# An antibody Fv against a VapC family ribonuclease

A lysine on a loop between helices marks the site studied here, and the starting antibody reaches it with both backbone hydrogen bonds and a salt bridge. The target is a VapC toxin family PIN domain ribonuclease from the PVC group of bacteria. All structures and binding effects described here come from computation, and none was measured.

Target sequence: MVLVDTSIWIDHFRKANGTLASLLEAEAVVIHPFVLGELACGNLSNRKEIIALLHALPSASKAEDDEILLFIERHHLMGRGIGLMDVHLLASCALDVRLLLTRDNGNRHQGRLQVPGADRQAS

Starting Fv: VH: QVQLQHSGGGLEQPGGSLRISCAASGFRILLWDMSWVRQAPGKGLQWVSTIIAIGGDTHYADSVRGRFTVSRDTSKNMVYLQMNSLRVEDTALYYCVKLLGQDDFWGQGTLVTVSS VL: DIQMTQSPATLSVSPGETVTLSCRASQSVSDDVAWYRHKAGQAPMILVSGASTRASGAPARFSGSGYGTEFTLTITSLQSEDFAVYYCLQDYSDRDTFGQGTKVEVK

In silico complex, binder last:
């Protein structure tokens, strides 16, 4: 199961990301509640249909406040320019033993799969 | 396995209407960008229209905007191109295309002929 | 719309030669260019996407490069099936455009 970052979804709604489309076909995608919320704050065309489809996906486990603080300490995430939402995505992947799909600057049509806690670019 | 089956081609008069269809199997059209591309006799490839995965935004070439409408029925896994106000220059072999970022899949095409 | 201009229009070459085909965009399209081979009587076949990523079904003799406005497709050691028409496509904007094609024919 793969957790998909907000930036991948935004790109996909403009032009399909081939990796995301393949993962959706294989029913291997989970959505984080914060990703859904961030997308819902955006300016979506066909908003009602998009939100309904995203809400039908399996939801990632949300880490608790204490788990987030422990995760930050154990993985030395402080001072790296990483935001709290991104920390939640990484922590949820670690809790559920999942991969994270993020934007790849060298291959925007495919993205990059990564293990939680690896060096991560801000979206 | 991925298949794209075309239907609905044929002969029409200028100013007439025609709907062409593409039946997909082996994948869900909801999850992929689906395009129409055409080739007129003795000419190169021309992109016609695209319907975007999931949200279903539509885009059109200038030469067909306002006359052609791309649509889909995701429950039947069908893509449609409604062609209104047909012109002789719309005569072409029309391909339905499943777009992938690295690979795509093309149907065999259906011929549309517009002549008086 | 973004214009894609291919050169040369026609290329006459022998099997086994290495050829380079060019595609120029009227404005920057980043790396959002694909290359296709189209043989008469067949559907087009994608060779390269993202300017330089070889498609999974494309032979290793095909390679692409470019960024911005200038793009190339290189075919090393031309095979008999490579005598065909080649198209570049930009998918940077919401409205895709093909180049006019380059015909590669046997000398």
């Amino acid at each position: 199961m793969v957790l998909v970052d907000t930036s991948i979804w935004i790109d996909h709604f403009r032009k399909a990301n081939g990796t995301l489309a393949s993962l959706l076909e294989a029913e291997a995608v989970v959505i984080h509640p914060f990703v859904l919320g961030e997308l819902a704050c955006g300016n979506l065309s066909n908003r009602k249909e998009i939100i309904a489809l995203l809400h039908a996906l399996p939801s990632a486990s949300k880490a608790e406040d204490d788990e987030i603080l422990l995760f930050i300490e154990r993985h030395h995430l402080m001072g790296r320019g990483i935001g709290l939402m991104d920390v939640h995505l990484l922590a949820s992947c670690a809790l559920d033993v999942r991969l994270l799909l993020t934007r790849d600057n060298g291959n925007r049509h495919q993205g990059r799969l990564q293990v939680p806690g690896a060096d991560r670019q801000a979206s | 396995q991925v298949q794209l089956q075309h239907s609905g081609g044929g002969l029409e008069q200028p100013g007439g209407s025609l709907r062409i269809s593409c039946a997909a199997s082996g994948f869900r059209i909801l999850l992929w960008d689906m395009s129409w591309v055409r080739q007129a006799p003795g000419k190169g490839l021309q992109w016609v229209s695209t319907i975007i995965a999931i949200g279903g935004d539509t885009h059109y070439a200038d030469s067909v905007r306002g006359r052609f409408t791309v649509s889909r029925d995701t429950s039947k896994n069908m893509v449609y191109l409604q062609m209104n106000s047909l012109r002789v220059e719309d005569t072409a072999l029309y391909y339905c295309v499943k777009l992938l970022g690295q690979d795509d899949f093309w149907g065999q095409g259906t011929l549309v002929t517009v002549s008086s | 719309d973004i214009q894609m201009t291919q050169s040369p229009a026609t290329l006459s070459v022998s099997p086994g030669e290495t050829v380079t085909l060019s595609c120029r965009a009227s404005q920057s399209v980043s790396d959002d260019v694909a290359w296709y081979r189209h043989k008469a009587g067949q559907a087009p076949m994608i060779l390269v996407s993202g300017a330089s990523t070889r498609a999974s079904g494309a032979p290793a003799r095909f390679s692409g490069s470019g960024y911005g406005t200038e793009f190339t497709l290189t075919i090393t050691s031309l095979q008999s099936e490579d005598f065909a028409v080649y198209y570049c496509l930009q998918d940077y904007s919401d409205r895709d455009t093909f180049g006019q094609g380059t015909k590669v024919e046997v000398k």

HC and LC denote the binder's heavy and light chains, numbered sequentially along each chain and not by an antibody scheme. At the start, CDR-H1 lies against the target helix bearing A21 to E25, and CDR-H2 meets target H12 to R14, S45, N46 and L53. The LC contacts that lysine, target K15, along with target R14, R108 and H109. Each variant is built on the best design so far and compared with it, and its mutations are kept only if it ranks better.

## 1. HC I52L

HC I52, in CDR-H2, packs against target R14. Exchanging it for leucine gives a poorer predicted binder. The variant cannot be placed on the target with confidence, so its contacts are unknown. The two side chains are isomers, which suggests that the position is sensitive to where the branch falls.

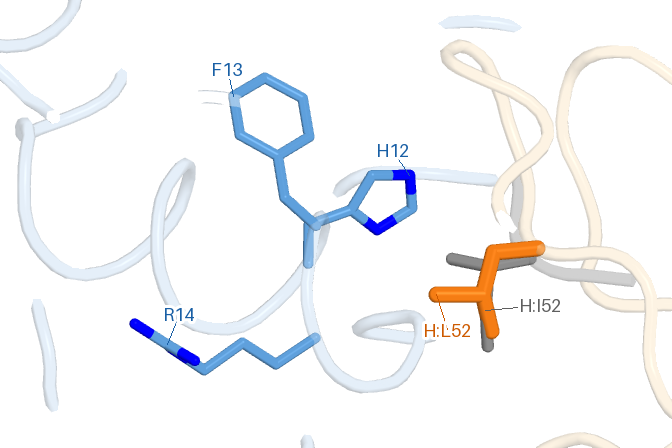
HC I52L beside target H12, F13 and R14, with the old side chain in gray, the new one in orange and target residues in blue. The close-ups each come from a single predicted structure, whose polar contacts are dashed; some don't hold up in repeat predictions, and the text doesn't count them.

## 2. HC I54N

Asparagine replaces HC I54, which rests on target H12, F13 and L53. The mutation is computed to be strongly unfavorable, and no reliable model of the complex emerges. A short polar amide probably suits this largely hydrophobic patch badly, since it would give up hydrogen bonds to water with little in return.

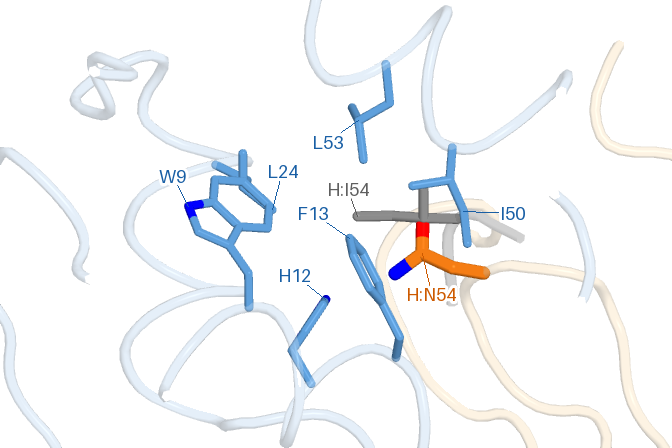
HC I54N with target W9, H12, F13, L24, I50 and L53.

## 3. HC D33E/LC S93A

HC D33, in CDR-H1, packs on target A16 and hydrogen-bonds to its backbone, while LC S93, in CDR-L3, bonds to target K15 through its own backbone. The double mutant is inferior by the score, and its position on the target is uncertain. A longer acid might overshoot A16, but the effects of the two mutations cannot be separated.

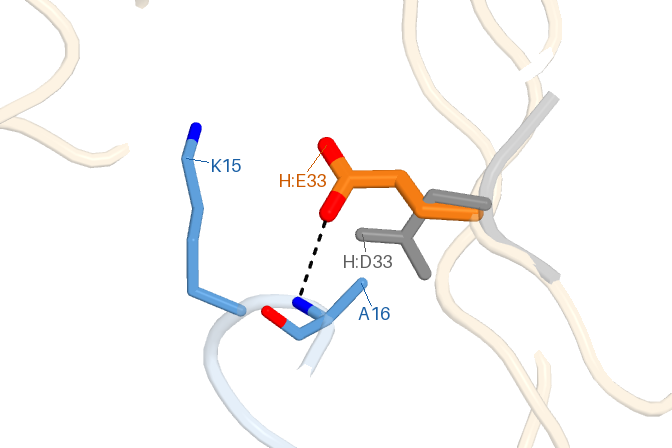
HC D33E near target K15 and A16.

## 4. HC G56T

HC G56, in CDR-H2, only grazes target N46. With threonine here, the variant ranks far worse. No dependable pose is found, and the faint original contact does not explain so large a loss. The loop may need a backbone conformation that glycine adopts easily and a β-branched residue resists.

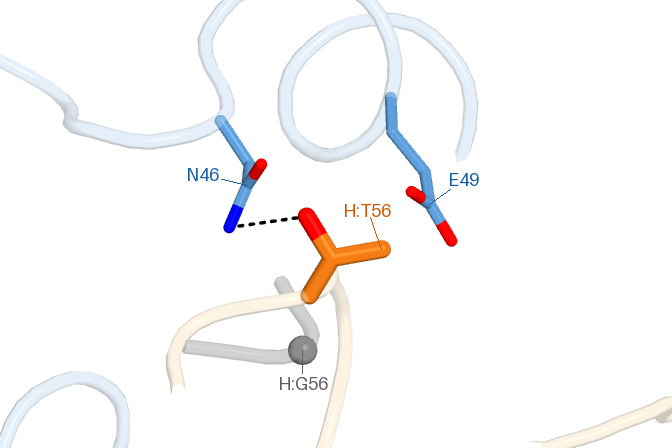
HC G56T near target N46 and E49.

## 5. LC D91E

In CDR-L3, LC D91 packs on target K15 and bonds to it through the backbone. Lengthening it to glutamate is predicted to be harmless but brings no gain, so aspartate stays. E91 still packs on K15, without the hydrogen bond. The exact length of this side chain appears to matter little.

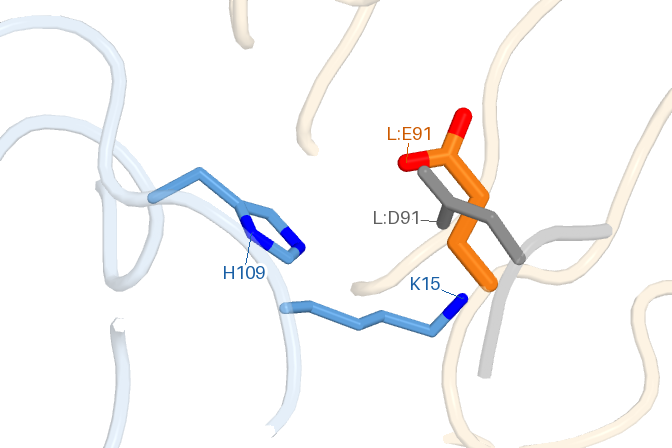
LC D91E with target K15 and H109.

## 6. HC I54M

Methionine is next to replace HC I54 against target H12, F13 and L53. The result is a better predicted binder and becomes the best design so far.

M54 packs on target F13, I50 and L53, and its backbone bonds to target N46, while the neighboring HC A53 now packs on target H12. A long, flexible, nonpolar side chain plausibly reaches further into the patch than isoleucine does. Together with the asparagine result, this points to a need for both hydrophobicity and reach.

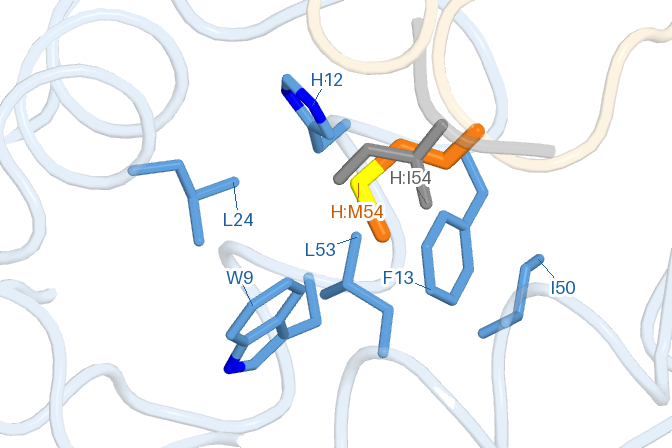
HC I54M with target W9, H12, F13, L24, I50 and L53.

## 7. HC D33G

This variant removes the side chain of HC D33, which packs on target A16 and bonds to its backbone. The mutation is predicted to be harmful. G33 hardly reaches A16, and new contacts from HC R28 to target E25 and from the HC L31 backbone to target H12 do not compensate. Aspartate seems to supply a hydrogen-bond acceptor at the right distance, a reading consistent with the earlier glutamate variant.

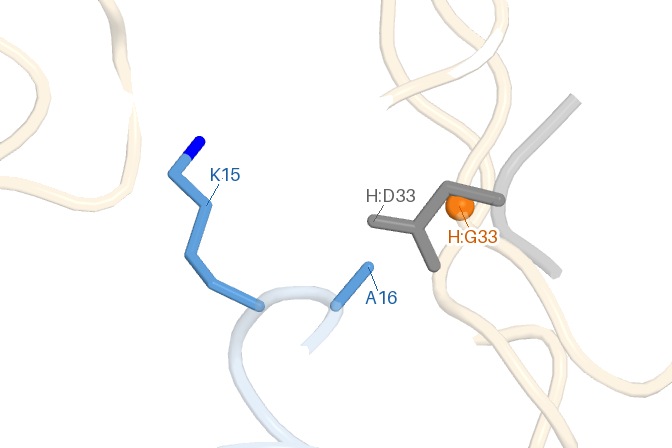
HC D33G near target K15 and A16.

## 8. HC R28F/L100F

HC R28, in CDR-H1, forms a salt bridge and a backbone hydrogen bond with target E25 and also bonds to the backbone of target L24. HC L100, in CDR-H3, just brushes target G18. Changing both to phenylalanine gives a much poorer predicted binder.

F28 keeps the backbone bond and packs on E25, F100 packs on G18, and HC W32 gains packing on E25. However, the salt bridge and the bond to L24 disappear, as does the contact of HC A53 with target H12. The lost charge pair may contribute, though either mutation could be responsible.

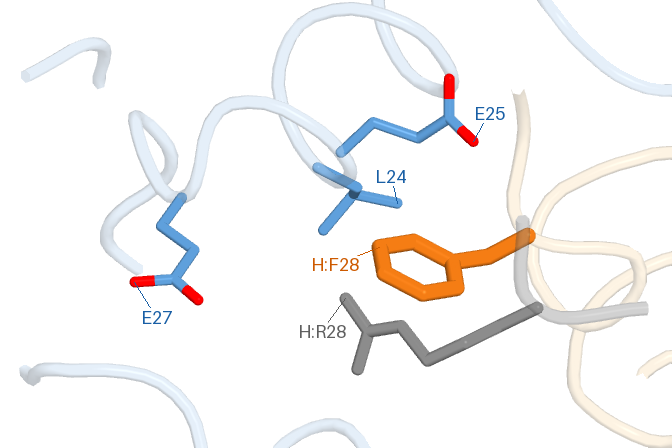
HC R28F beside target L24, E25 and E27.

## 9. HC R28S

Here HC R28, with its salt bridge to target E25 and its bond to the target L24 backbone, is changed alone. The serine variant ranks worse. Only the backbone bond to E25 survives at this position, and elsewhere HC A53 leaves target H12 while HC D57 gains a bond to target N46. Both replacements of R28 remove a long cationic side chain, which the acidic end of this helix probably favors.

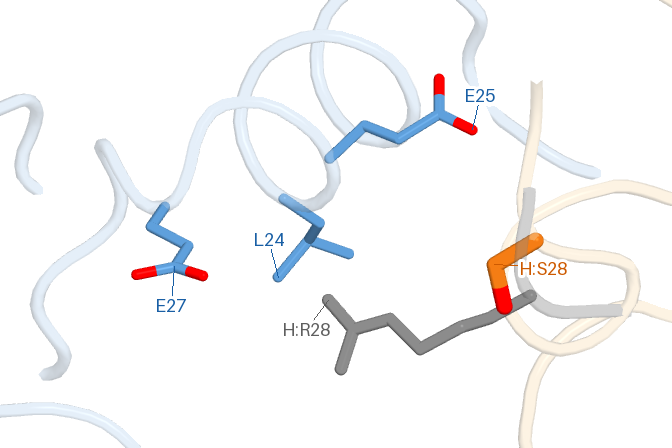
HC R28S beside target L24, E25 and E27.

## 10. HC A53S/D57F

Both mutations lie in CDR-H2, where HC A53 packs on target H12 and HC D57 hydrogen-bonds to target S45. The pair is computed to be favorable and is carried forward with M54.

S53 hydrogen-bonds to H12 and packs on target A16, while F57 lies against target F13, R14 and S45. HC W32 gains packing on target E25, HC I52 on target K15, and the HC G55 backbone bonds to S45. A small hydroxyl suits a polar partner at close range, and an aromatic ring can cover both a phenylalanine and the stem of an arginine. Either or both may account for the gain.

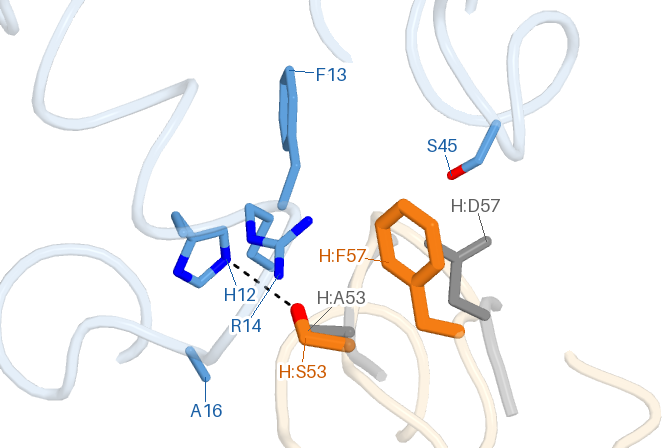
HC A53S/D57F with target H12, F13, R14, A16 and S45.

## 11. HC L100V/LC D91A

HC L100 now has no persistent contact with the target, and LC D91 bonds to target K15 through its backbone. Shortening both leaves the rank about the same, and neither mutation is kept. V100 also lacks a lasting contact, and A91 preserves the backbone bond. As with glutamate, the result suggests that the side chain at LC 91 contributes little.

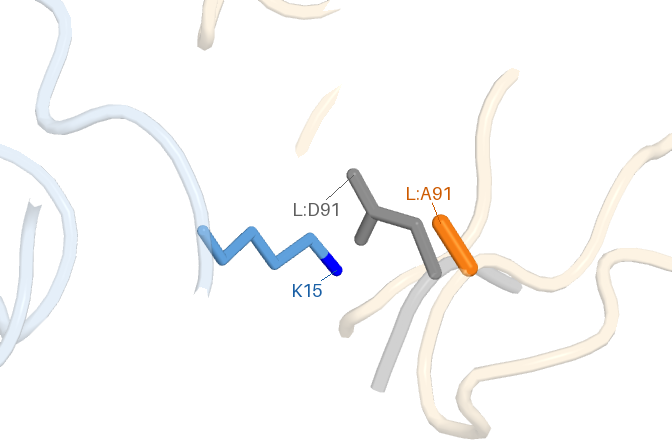
LC D91A beside target K15.

## 12. HC L31R

HC L31, in CDR-H1, packs against target L24 and E25. Arginine in its place is predicted to be very harmful, and the model gives no trustworthy placement. Although a charge pair with E25 might seem attractive, the leucine probably covers nonpolar helix surface where a large charged group is hard to accommodate.

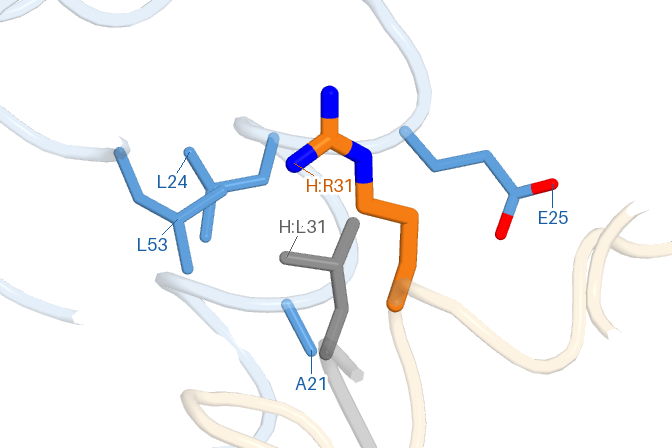
HC L31R with target A21, L24, E25 and L53.

## 13. HC L30V/G55N

HC L30, in CDR-H1, packs on target E49, and the backbone of HC G55, in CDR-H2, bonds to target S45. By the score, the double mutant is far inferior.

V30 packs on target L53 instead, while N55 keeps the S45 bond and adds one to the target F13 backbone. LC D96 gains a salt bridge with target K15, but HC I52 loses K15, HC F57 loses target R14, and framework residue HC T74 loses its bond to E49. A side chain at HC 55 may displace the loop, although L30V could also be the cause.

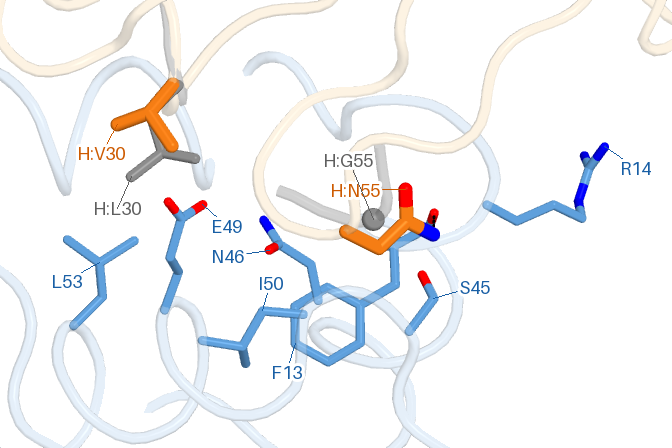
HC L30V/G55N with target F13, R14, S45, N46, E49, I50 and L53.

## 14. LC D31E

LC D31, in CDR-L1, pairs with target R108 in the starting design but has no stable contact at this stage. Glutamate is computed to be neutral and is not retained. It only skims target G106 and N107, probably too lightly to matter.

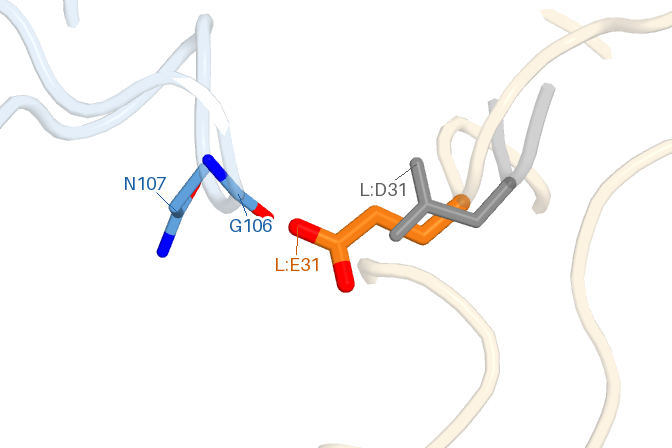
LC D31E near target G106 and N107.

## 15. HC G55P

Proline replaces HC G55, whose backbone bonds to target S45. The variant ranks much worse.

P55 packs on target F13, and its backbone bonds to target N46 instead. LC S30 gains a bond to target R108, and LC Y92 and D94 engage target R14. Meanwhile HC M54 loses its bond to N46, HC I52 its packing on target K15, and HC W32 its packing on target E25. Both variants at this position disturb neighboring contacts, suggesting that glycine's small size or backbone freedom lets CDR-H2 seat properly.

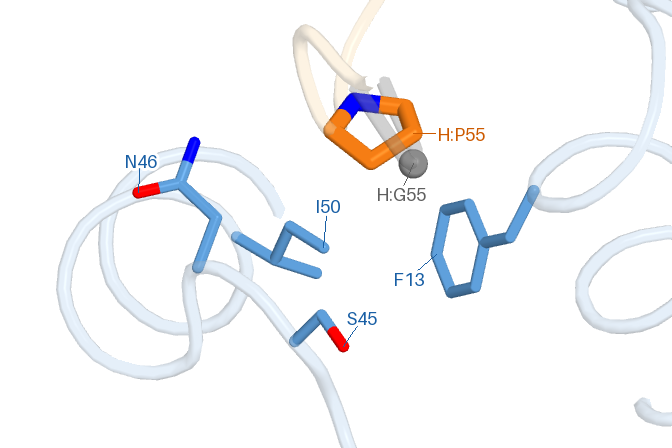
HC G55P with target F13, S45, N46 and I50.

## 16. HC L99Y

HC L99, in CDR-H3, makes no lasting contact with the target. Tyrosine here is predicted to be helpful and is kept.

Y99 packs on target A16 and G18 and hydrogen-bonds to the backbone of A16, G18 and target H109. HC Q102 gains packing on H109 and HC S53 bonds to the target H12 backbone, while HC W32 loses its hydrogen bond to target E25. The ring apparently spans a gap that leucine leaves open, placing a hydroxyl between two target loops.

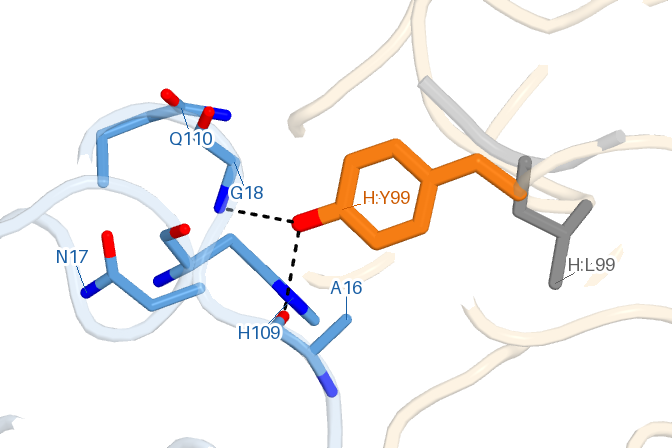
HC L99Y with target A16, N17, G18, H109 and Q110.

## The final design and the preferences of the site

The best design overall carries HC A53S/I54M/D57F/L99Y with an unchanged LC. It is a far better predicted binder than the start, and its interface is modelled with confidence.

Final Fv: VH: QVQLQHSGGGLEQPGGSLRISCAASGFRILLWDMSWVRQAPGKGLQWVSTIISMGGFTHYADSVRGRFTVSRDTSKNMVYLQMNSLRVEDTALYYCVKYLGQDDFWGQGTLVTVSS VL: DIQMTQSPATLSVSPGETVTLSCRASQSVSDDVAWYRHKAGQAPMILVSGASTRASGAPARFSGSGYGTEFTLTITSLQSEDFAVYYCLQDYSDRDTFGQGTKVEVK

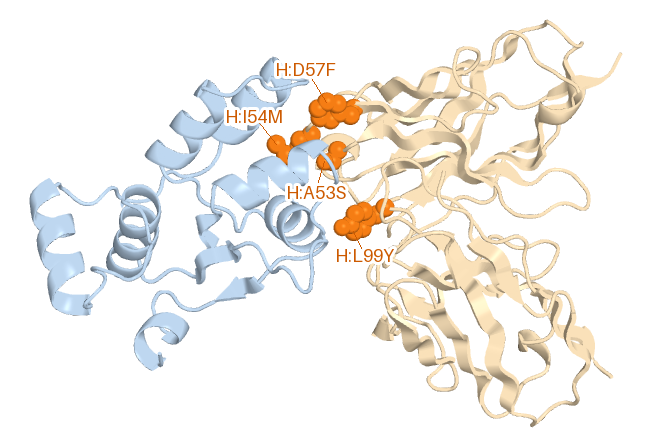
The final complex, with the target in pale blue, the binder in pale orange and side chains that differ from the start as orange spheres.

The predictions favor an interface carried mainly by the HC. HC 54 suits a long, flexible hydrophobe, which in the final model contacts target W9, H12, F13, I50 and L53. A small hydroxyl at HC 53 and an aromatic ring at HC 57 are favored as a pair, facing target H12 and target F13, R14 and S45, respectively. HC 99 suits tyrosine, which combines packing with hydrogen bonds to the target's loop backbone.

Around these positions, the predictions favor keeping isoleucine at HC 52, leucine at HC 31 against target L24 and E25, and aspartate at HC 33 for the target A16 backbone. Arginine is preferred at HC 28, although only its backbone bond to target E25 persists in the final model. LC 31 and LC 91 tolerate the substitutions tried but gain nothing from them. The changes to avoid are a short polar residue at HC 54, arginine at HC 31, and replacement of the glycines at HC 55 and 56, even when the new residue offers contacts of its own.